# Side-chain changes in a minibinder against an SgcJ/EcaC family oxidoreductase

The target was an SgcJ/EcaC family oxidoreductase from a Saprospiraceae bacterium.

Target sequence: MKNFLFSILTLSFFALSAHQMQAQTTAADEQALRDVYADIWKQYINADAAKLCDHYTEDATSVAWNGKVVQGKANLLALTEEMMKTDKPDPATHKYEVQSVRTISKDVAIAIVGLQGTSQMGDQVIHWKGINSVTFVRQGKDWKVALEVSTPIMEGMGN

Starting binder sequence: MNWKSFIRFLALEELAKKMAKKGGSVRVRLESGEELDAIKTFQNEEAKLKLMRDFSDVTEIIVEE

Backbone model:
């Protein structure tokens, strides 16, 4: 009788411990994901469209601030090259912040990234803010962007 | 990661505000050949949202004081 009760408690403890060990994002994965986005930002600041787009999957999807969809890395590269001809970010005022990053499986992760900057448009100085929602997939040992959704932060929204 | 058209949209809004105060005009031409009064557009929420959606199609901005 005592040995039977002891065995039941032991099994329940292992089941609870196994459930707890399904814990979320490792520190190593979090740092790797943050490092990937840091390099994406670096290449954006350096106007290196090819190195920026190297962080994207071949079939990546990008959804622009106004709902326009860009499908595939080749199309994203062409768009990024065109953008960089006329838009040069100011490193002093263009900022990003990874607000959160987490794995949702061993091979899939989500990041929320705040962005802001100041751009000269003719004689106007425009301050802008937005959010990139980023889905990463693991390819081999690398994290690559599979989906990026850009949401603008509009002044006066809600007035 | 193309925020350029958003930035241009914000710039047009500021220009429309400036010209409205001066009694000037701002018109935009789309790729379709359609022309819009930008001051009136930004005063109407449905028109503003439509221009926002289609802003990459703007080819010309015409300003008169």

Every structure described here, and every rise, fall or lack of change in affinity, was computed rather than measured.

## Helix 1 and its neighbors

The first variant, F6→Y + E14→Q, increased predicted affinity. In binder helix 1, Y6 kept a ring against target W65 and P152 but lost M154. Where E14 had only grazed target Q124 and I126, the neutral amide of Q14 rested on both and hydrogen-bonded to Q124. Either change could have been responsible, and both entered the parent sequence, the base for subsequent variants.

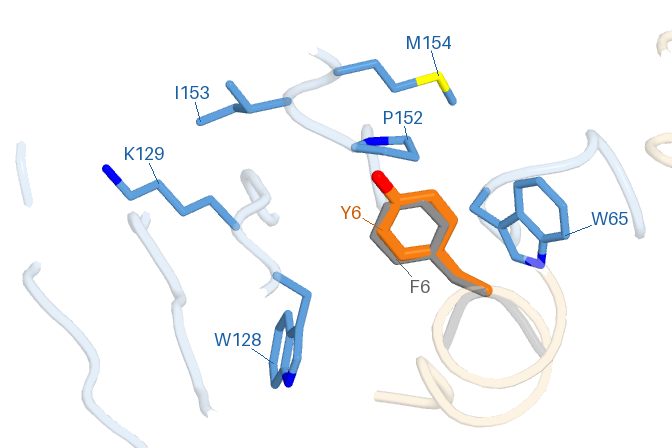
F6→Y is shown near target W65, P152 and M154, with the old side chain gray, the new one orange and target residues blue. Here and below, any dashes link polar atoms that lie close in one sampled model; the discussion ignores those that don't recur across predictions.

With N2→F + K4→N + I7→V, predicted affinity rose again. Position 2, in the binder's N-terminal loop, shifted from target L79 and M83 to L76 and L79, leucines that plausibly suited a nonpolar ring. N4 hydrogen-bonded to target D87 where K4 had bonded to T86, and V7 kept the isoleucine's partners. All three changes were carried forward.

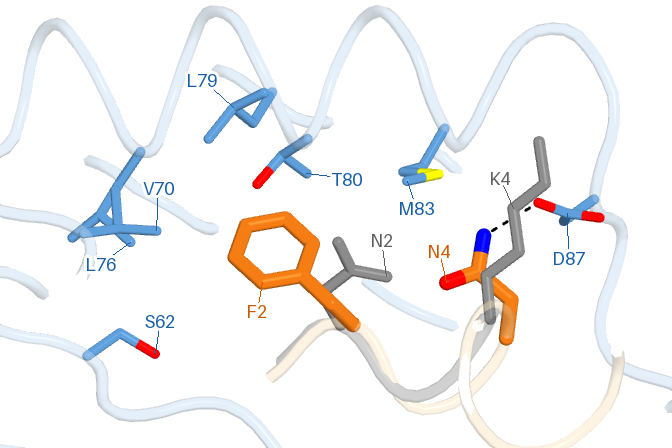
N2→F + K4→N is shown with target L76, L79, M83 and D87.

N4→V + M52→N caused a large decrease in predicted affinity. The changes removed the amide that bonded to target D87 and the helix 3 methionine that lay against target W65. The variant could not be placed reliably on the target, so its contacts were unknown.

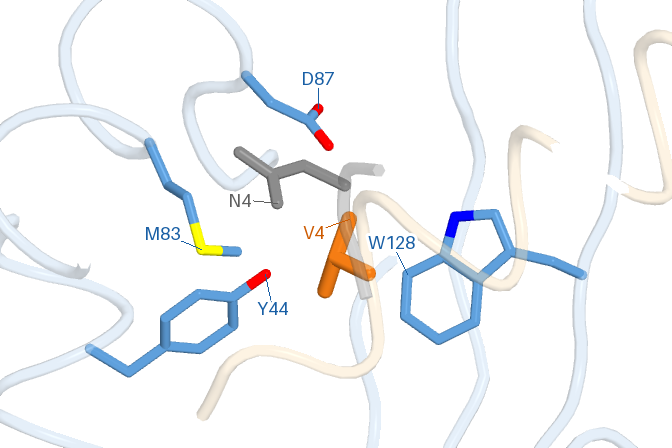
N4→V is shown beside target M83 and D87.

L10→M + Q14→R left predicted affinity about the same and was not kept. M10 reached target W128 as well as I126, while R14 lost the hydrogen bond to target Q124 but retained the one to the V125 backbone. Gains and losses may have balanced.

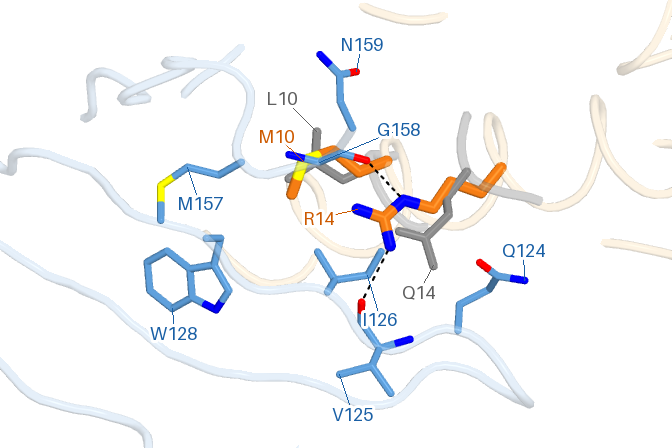
L10→M + Q14→R is shown with target Q124, V125, I126 and W128.

Predicted affinity fell sharply with Y6→E + K18→S. The binder adopted a different pose, in which E6 only brushed target A64 and W65, and S18 lacked the lysine's salt bridge to target D123. A carboxylate was probably a poor substitute for a ring among target W65, W128 and P152, though the lost bridge could also have mattered.

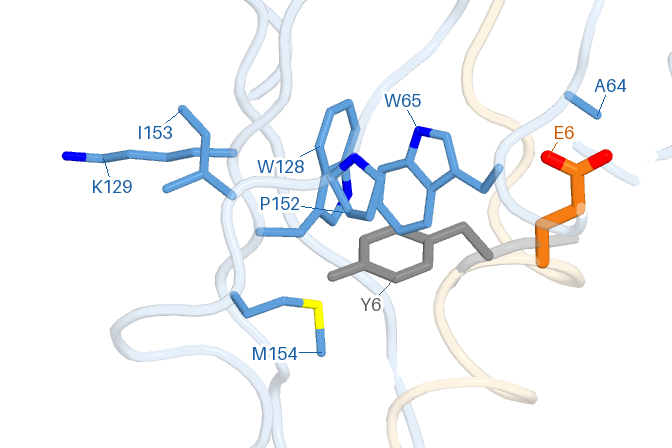
Y6→E is shown with target A64, W65, W128 and P152.

At the same positions, Y6→V + K18→H also greatly decreased predicted affinity. Both the tyrosine ring and the lysine that paired with target D123 were gone, but no dependable model of the complex emerged to explain the result.

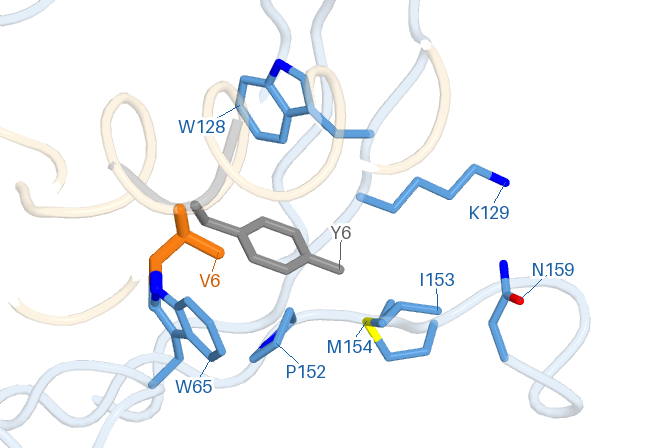
Y6→V is shown near target W65, W128 and P152.

For S5→D + E13→Q, predicted affinity was essentially unchanged. D5 still touched target W65 without the serine's hydrogen bond, and Q13 loosened the contact with target M157. Neither interaction appeared critical, and the parent sequence stood.

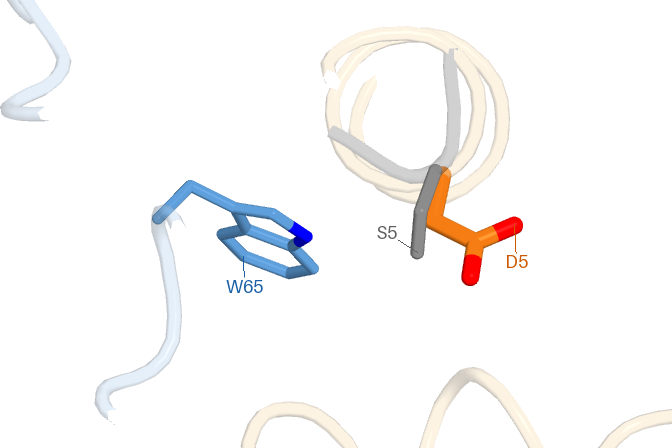
S5→D is shown next to target W65.

## Helices 1 and 3 around target W65

The variant R8→T + F55→V raised predicted affinity. Each smaller side chain kept its partner, T8 against target M121 and V55, in helix 3, against target W65. Binder V7 moved from target M121 to S119, and the backbone hydrogen bond of binder R53 switched from target N66 to K68. These shifts did not clearly explain the gain. Both changes joined the parent sequence.

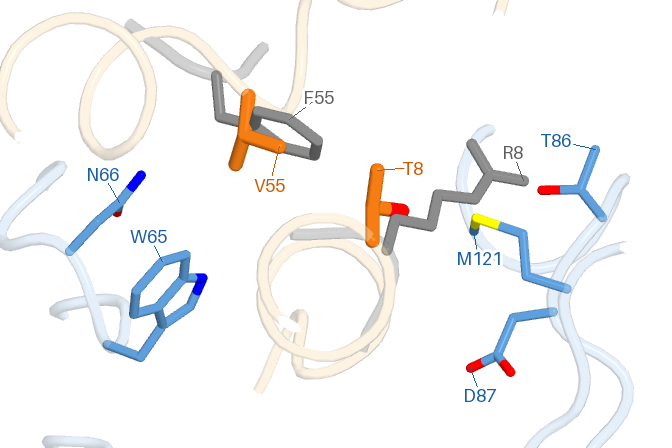
R8→T + F55→V is shown with target W65, N66 and M121.

Predicted affinity held about level with Y6→F + R53→Y, which was not adopted. F6 retained the tyrosine's partners and added target M154, suggesting that the hydroxyl was dispensable. Y53 leaned on target K68, and its backbone bond returned to target N66.

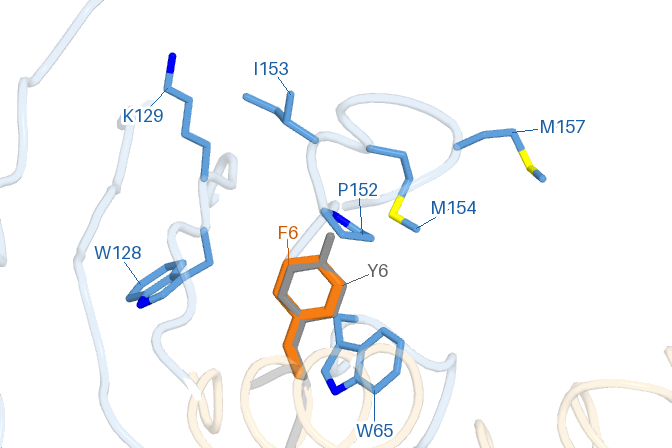
Y6→F is shown among target W65, W128, P152 and M154.

L10→I + M52→D brought a steep fall in predicted affinity. I10 stayed on target I126 and added M157, but D52 lost the methionine's hold on target W65 and its backbone bond to N66. The salt bridge from binder K18 to target D123 also disappeared. A charge in place of a nonpolar contact seemed the likelier cause, although it was not tested alone.

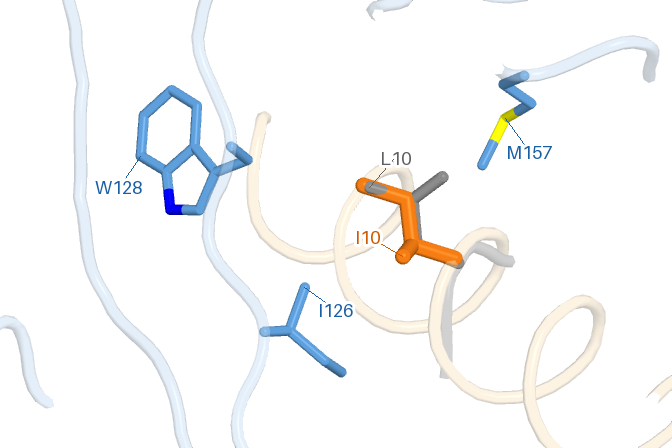
L10→I is shown with target I126, W128 and M157.

With N4→R + Y6→F, predicted affinity decreased. R4 gained a hydrogen bond to target T86 but left M83, and binder M1 lost its contact with target L76 and its backbone bond to S150. Because F6 made the same contacts as when it had been tolerated, the arginine was the more probable cause.

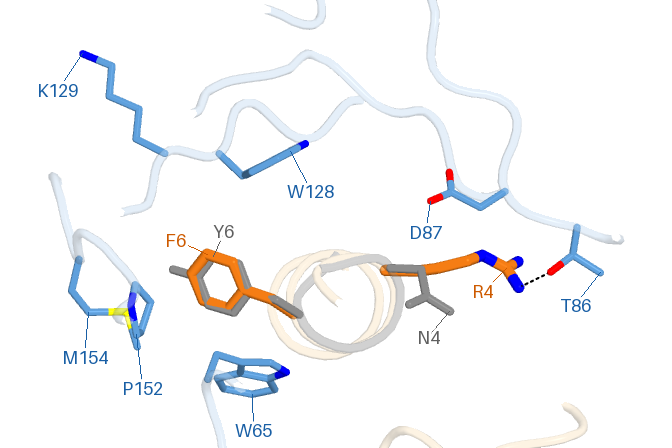
N4→R + Y6→F is shown with target W65, T86, D87 and P152.

Predicted affinity also fell for N4→I + Y6→W + M52→G. I4 lost target M83, and the bulkier W6 exchanged target W128 for M154 and M157. G52 preserved the backbone bond to target N66 but had no side chain to lay against W65. Any of these losses could have contributed.

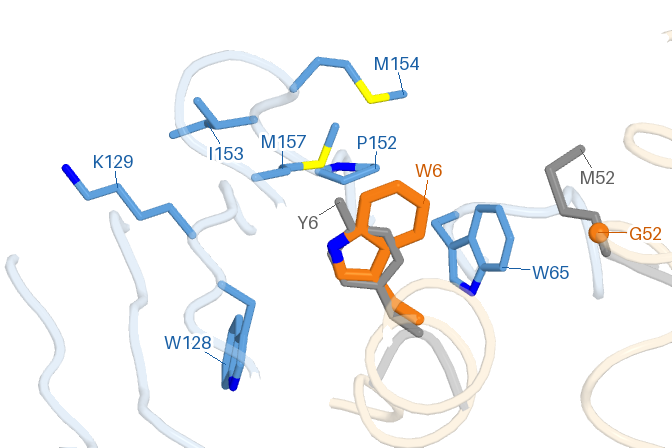
Y6→W + M52→G is shown with target W65, W128, M154 and M157.

E13→Q + V55→A made no appreciable difference to predicted affinity, and the parent sequence was retained. Position 13 had no persistent target contact before or after, and A55 still reached target W65, so a small side chain appeared sufficient there.

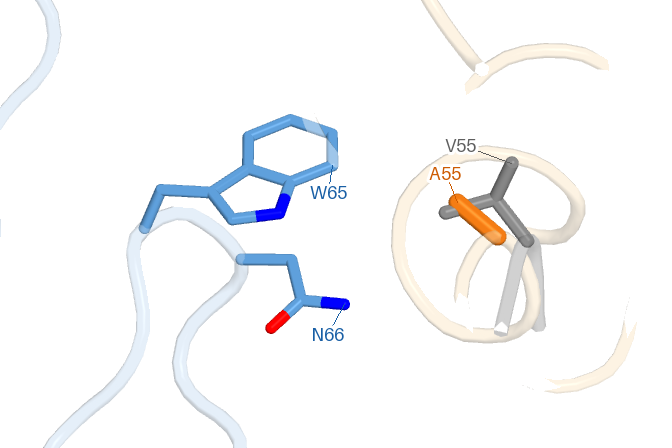
V55→A is shown beside target W65 and N66.

## The N-terminal loop and the contacting helices

A large drop in predicted affinity followed F2→M + Y6→A. F2 had spanned target L76, L79, T80 and M83, whereas M2 reached only L79. A6 kept target W65 but lost W128 and P152, and binder M1 also shed contacts. Removing both rings probably left too much nonpolar surface uncovered.

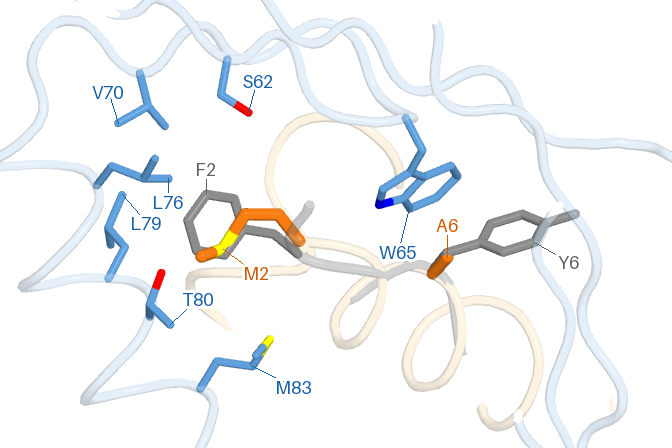
F2→M + Y6→A is shown with target W65, L76, L79, T80 and M83.

F2→W + F9→L decreased predicted affinity. W2 gained a hydrogen bond to target S62 but lost M83, while binder M1 lost its backbone bond to target E148. L9 remained against target W65. The larger indole may have displaced the loop, or leucine may have covered W65 less well than a ring.

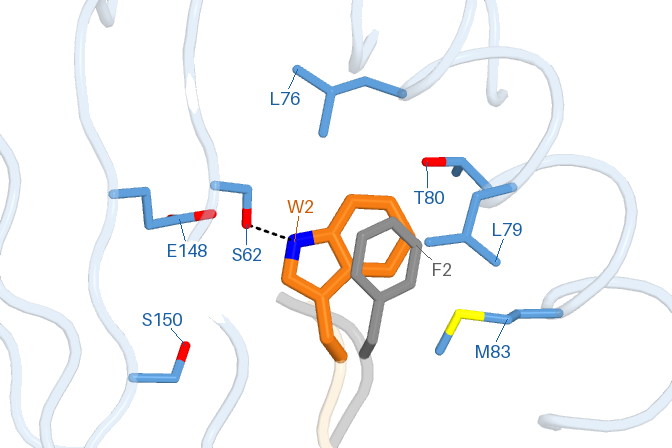
F2→W is shown near target S62, L76, L79 and M83.

Predicted affinity fell with W3→F + N4→Y + Y6→F. F3 lacked the indole NH, and it lost the hydrogen bond to target N132 along with the contact to W128. Y4 left target D87 for L79 and E82, while F6 kept the tyrosine's partners. New backbone bonds to target W65 apparently did not compensate for the rearrangement.

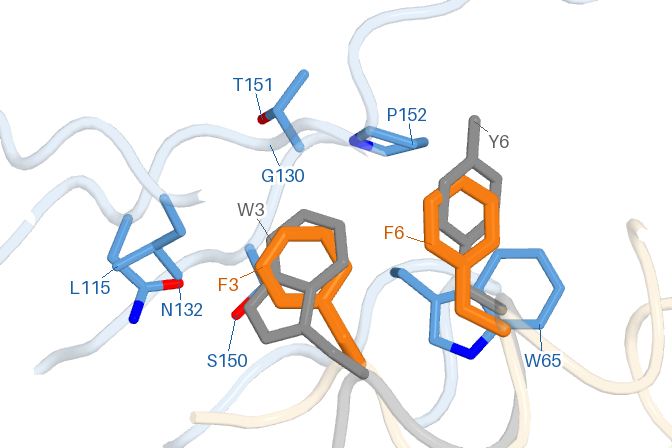
W3→F + Y6→F is shown with target W65, L115, N132 and P152.

For Y6→S + L15→D + S56→D, predicted affinity decreased greatly. S6 no longer reached target W128 or P152. D15 traded packing on target Q124 for a hydrogen bond, and D56 bonded to target N66, but binder Q14 and K18 lost their polar links to target Q124 and D123. The new bonds seemed unable to offset these losses.

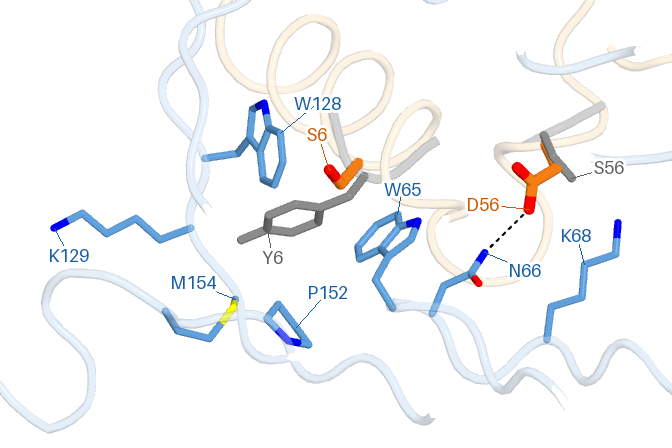
Y6→S + S56→D is shown with target W65, N66, K68, W128 and P152.

## The interface as a whole

The best design carried F6→Y + E14→Q + N2→F + K4→N + I7→V + R8→T + F55→V. Its predicted affinity was far higher than that of the starting binder, and its interface was modelled with confidence.

Final binder sequence: MFWNSYVTFLALEQLAKKMAKKGGSVRVRLESGEELDAIKTFQNEEAKLKLMRDVSDVTEIIVEE

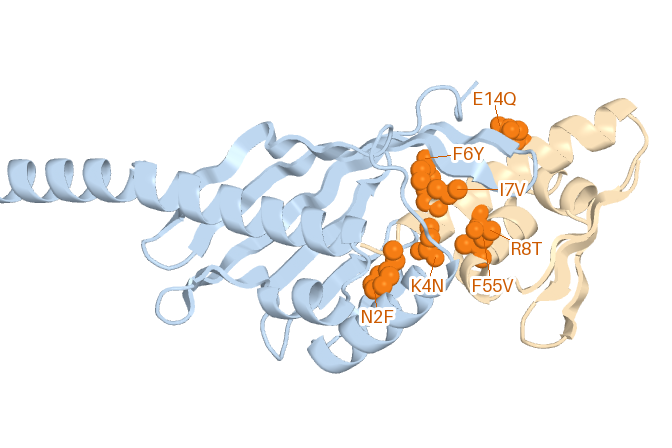
The final complex is shown with the target pale blue, the binder pale orange and the side chains that differ from the start as orange spheres.

Since changes were always made in groups, preferences at single positions remained inferences. The predictions favored an aromatic cluster near the binder's N-terminus: phenylalanine at position 2 against target L76, L79 and M83, tryptophan at 3 against target W128 and bonded to N132, and tyrosine or phenylalanine at 6 against target W65, W128 and P152. Around it, they favored methionine at 52 on target W65, asparagine at 4 beside target M83 and D87, glutamine at 14 near target Q124 (though arginine was tolerated), and lysine at 18 opposite target D123. Small side chains sufficed at binder positions 7, 8 and 55.

The predictions most strongly disfavored variants with a nonaromatic residue at binder position 6, asparagine or aspartate at 52, or a replacement for K18. Variants that replaced binder F2, W3 or N4, or put tryptophan at 6, also lost predicted affinity, even when new hydrogen bonds formed.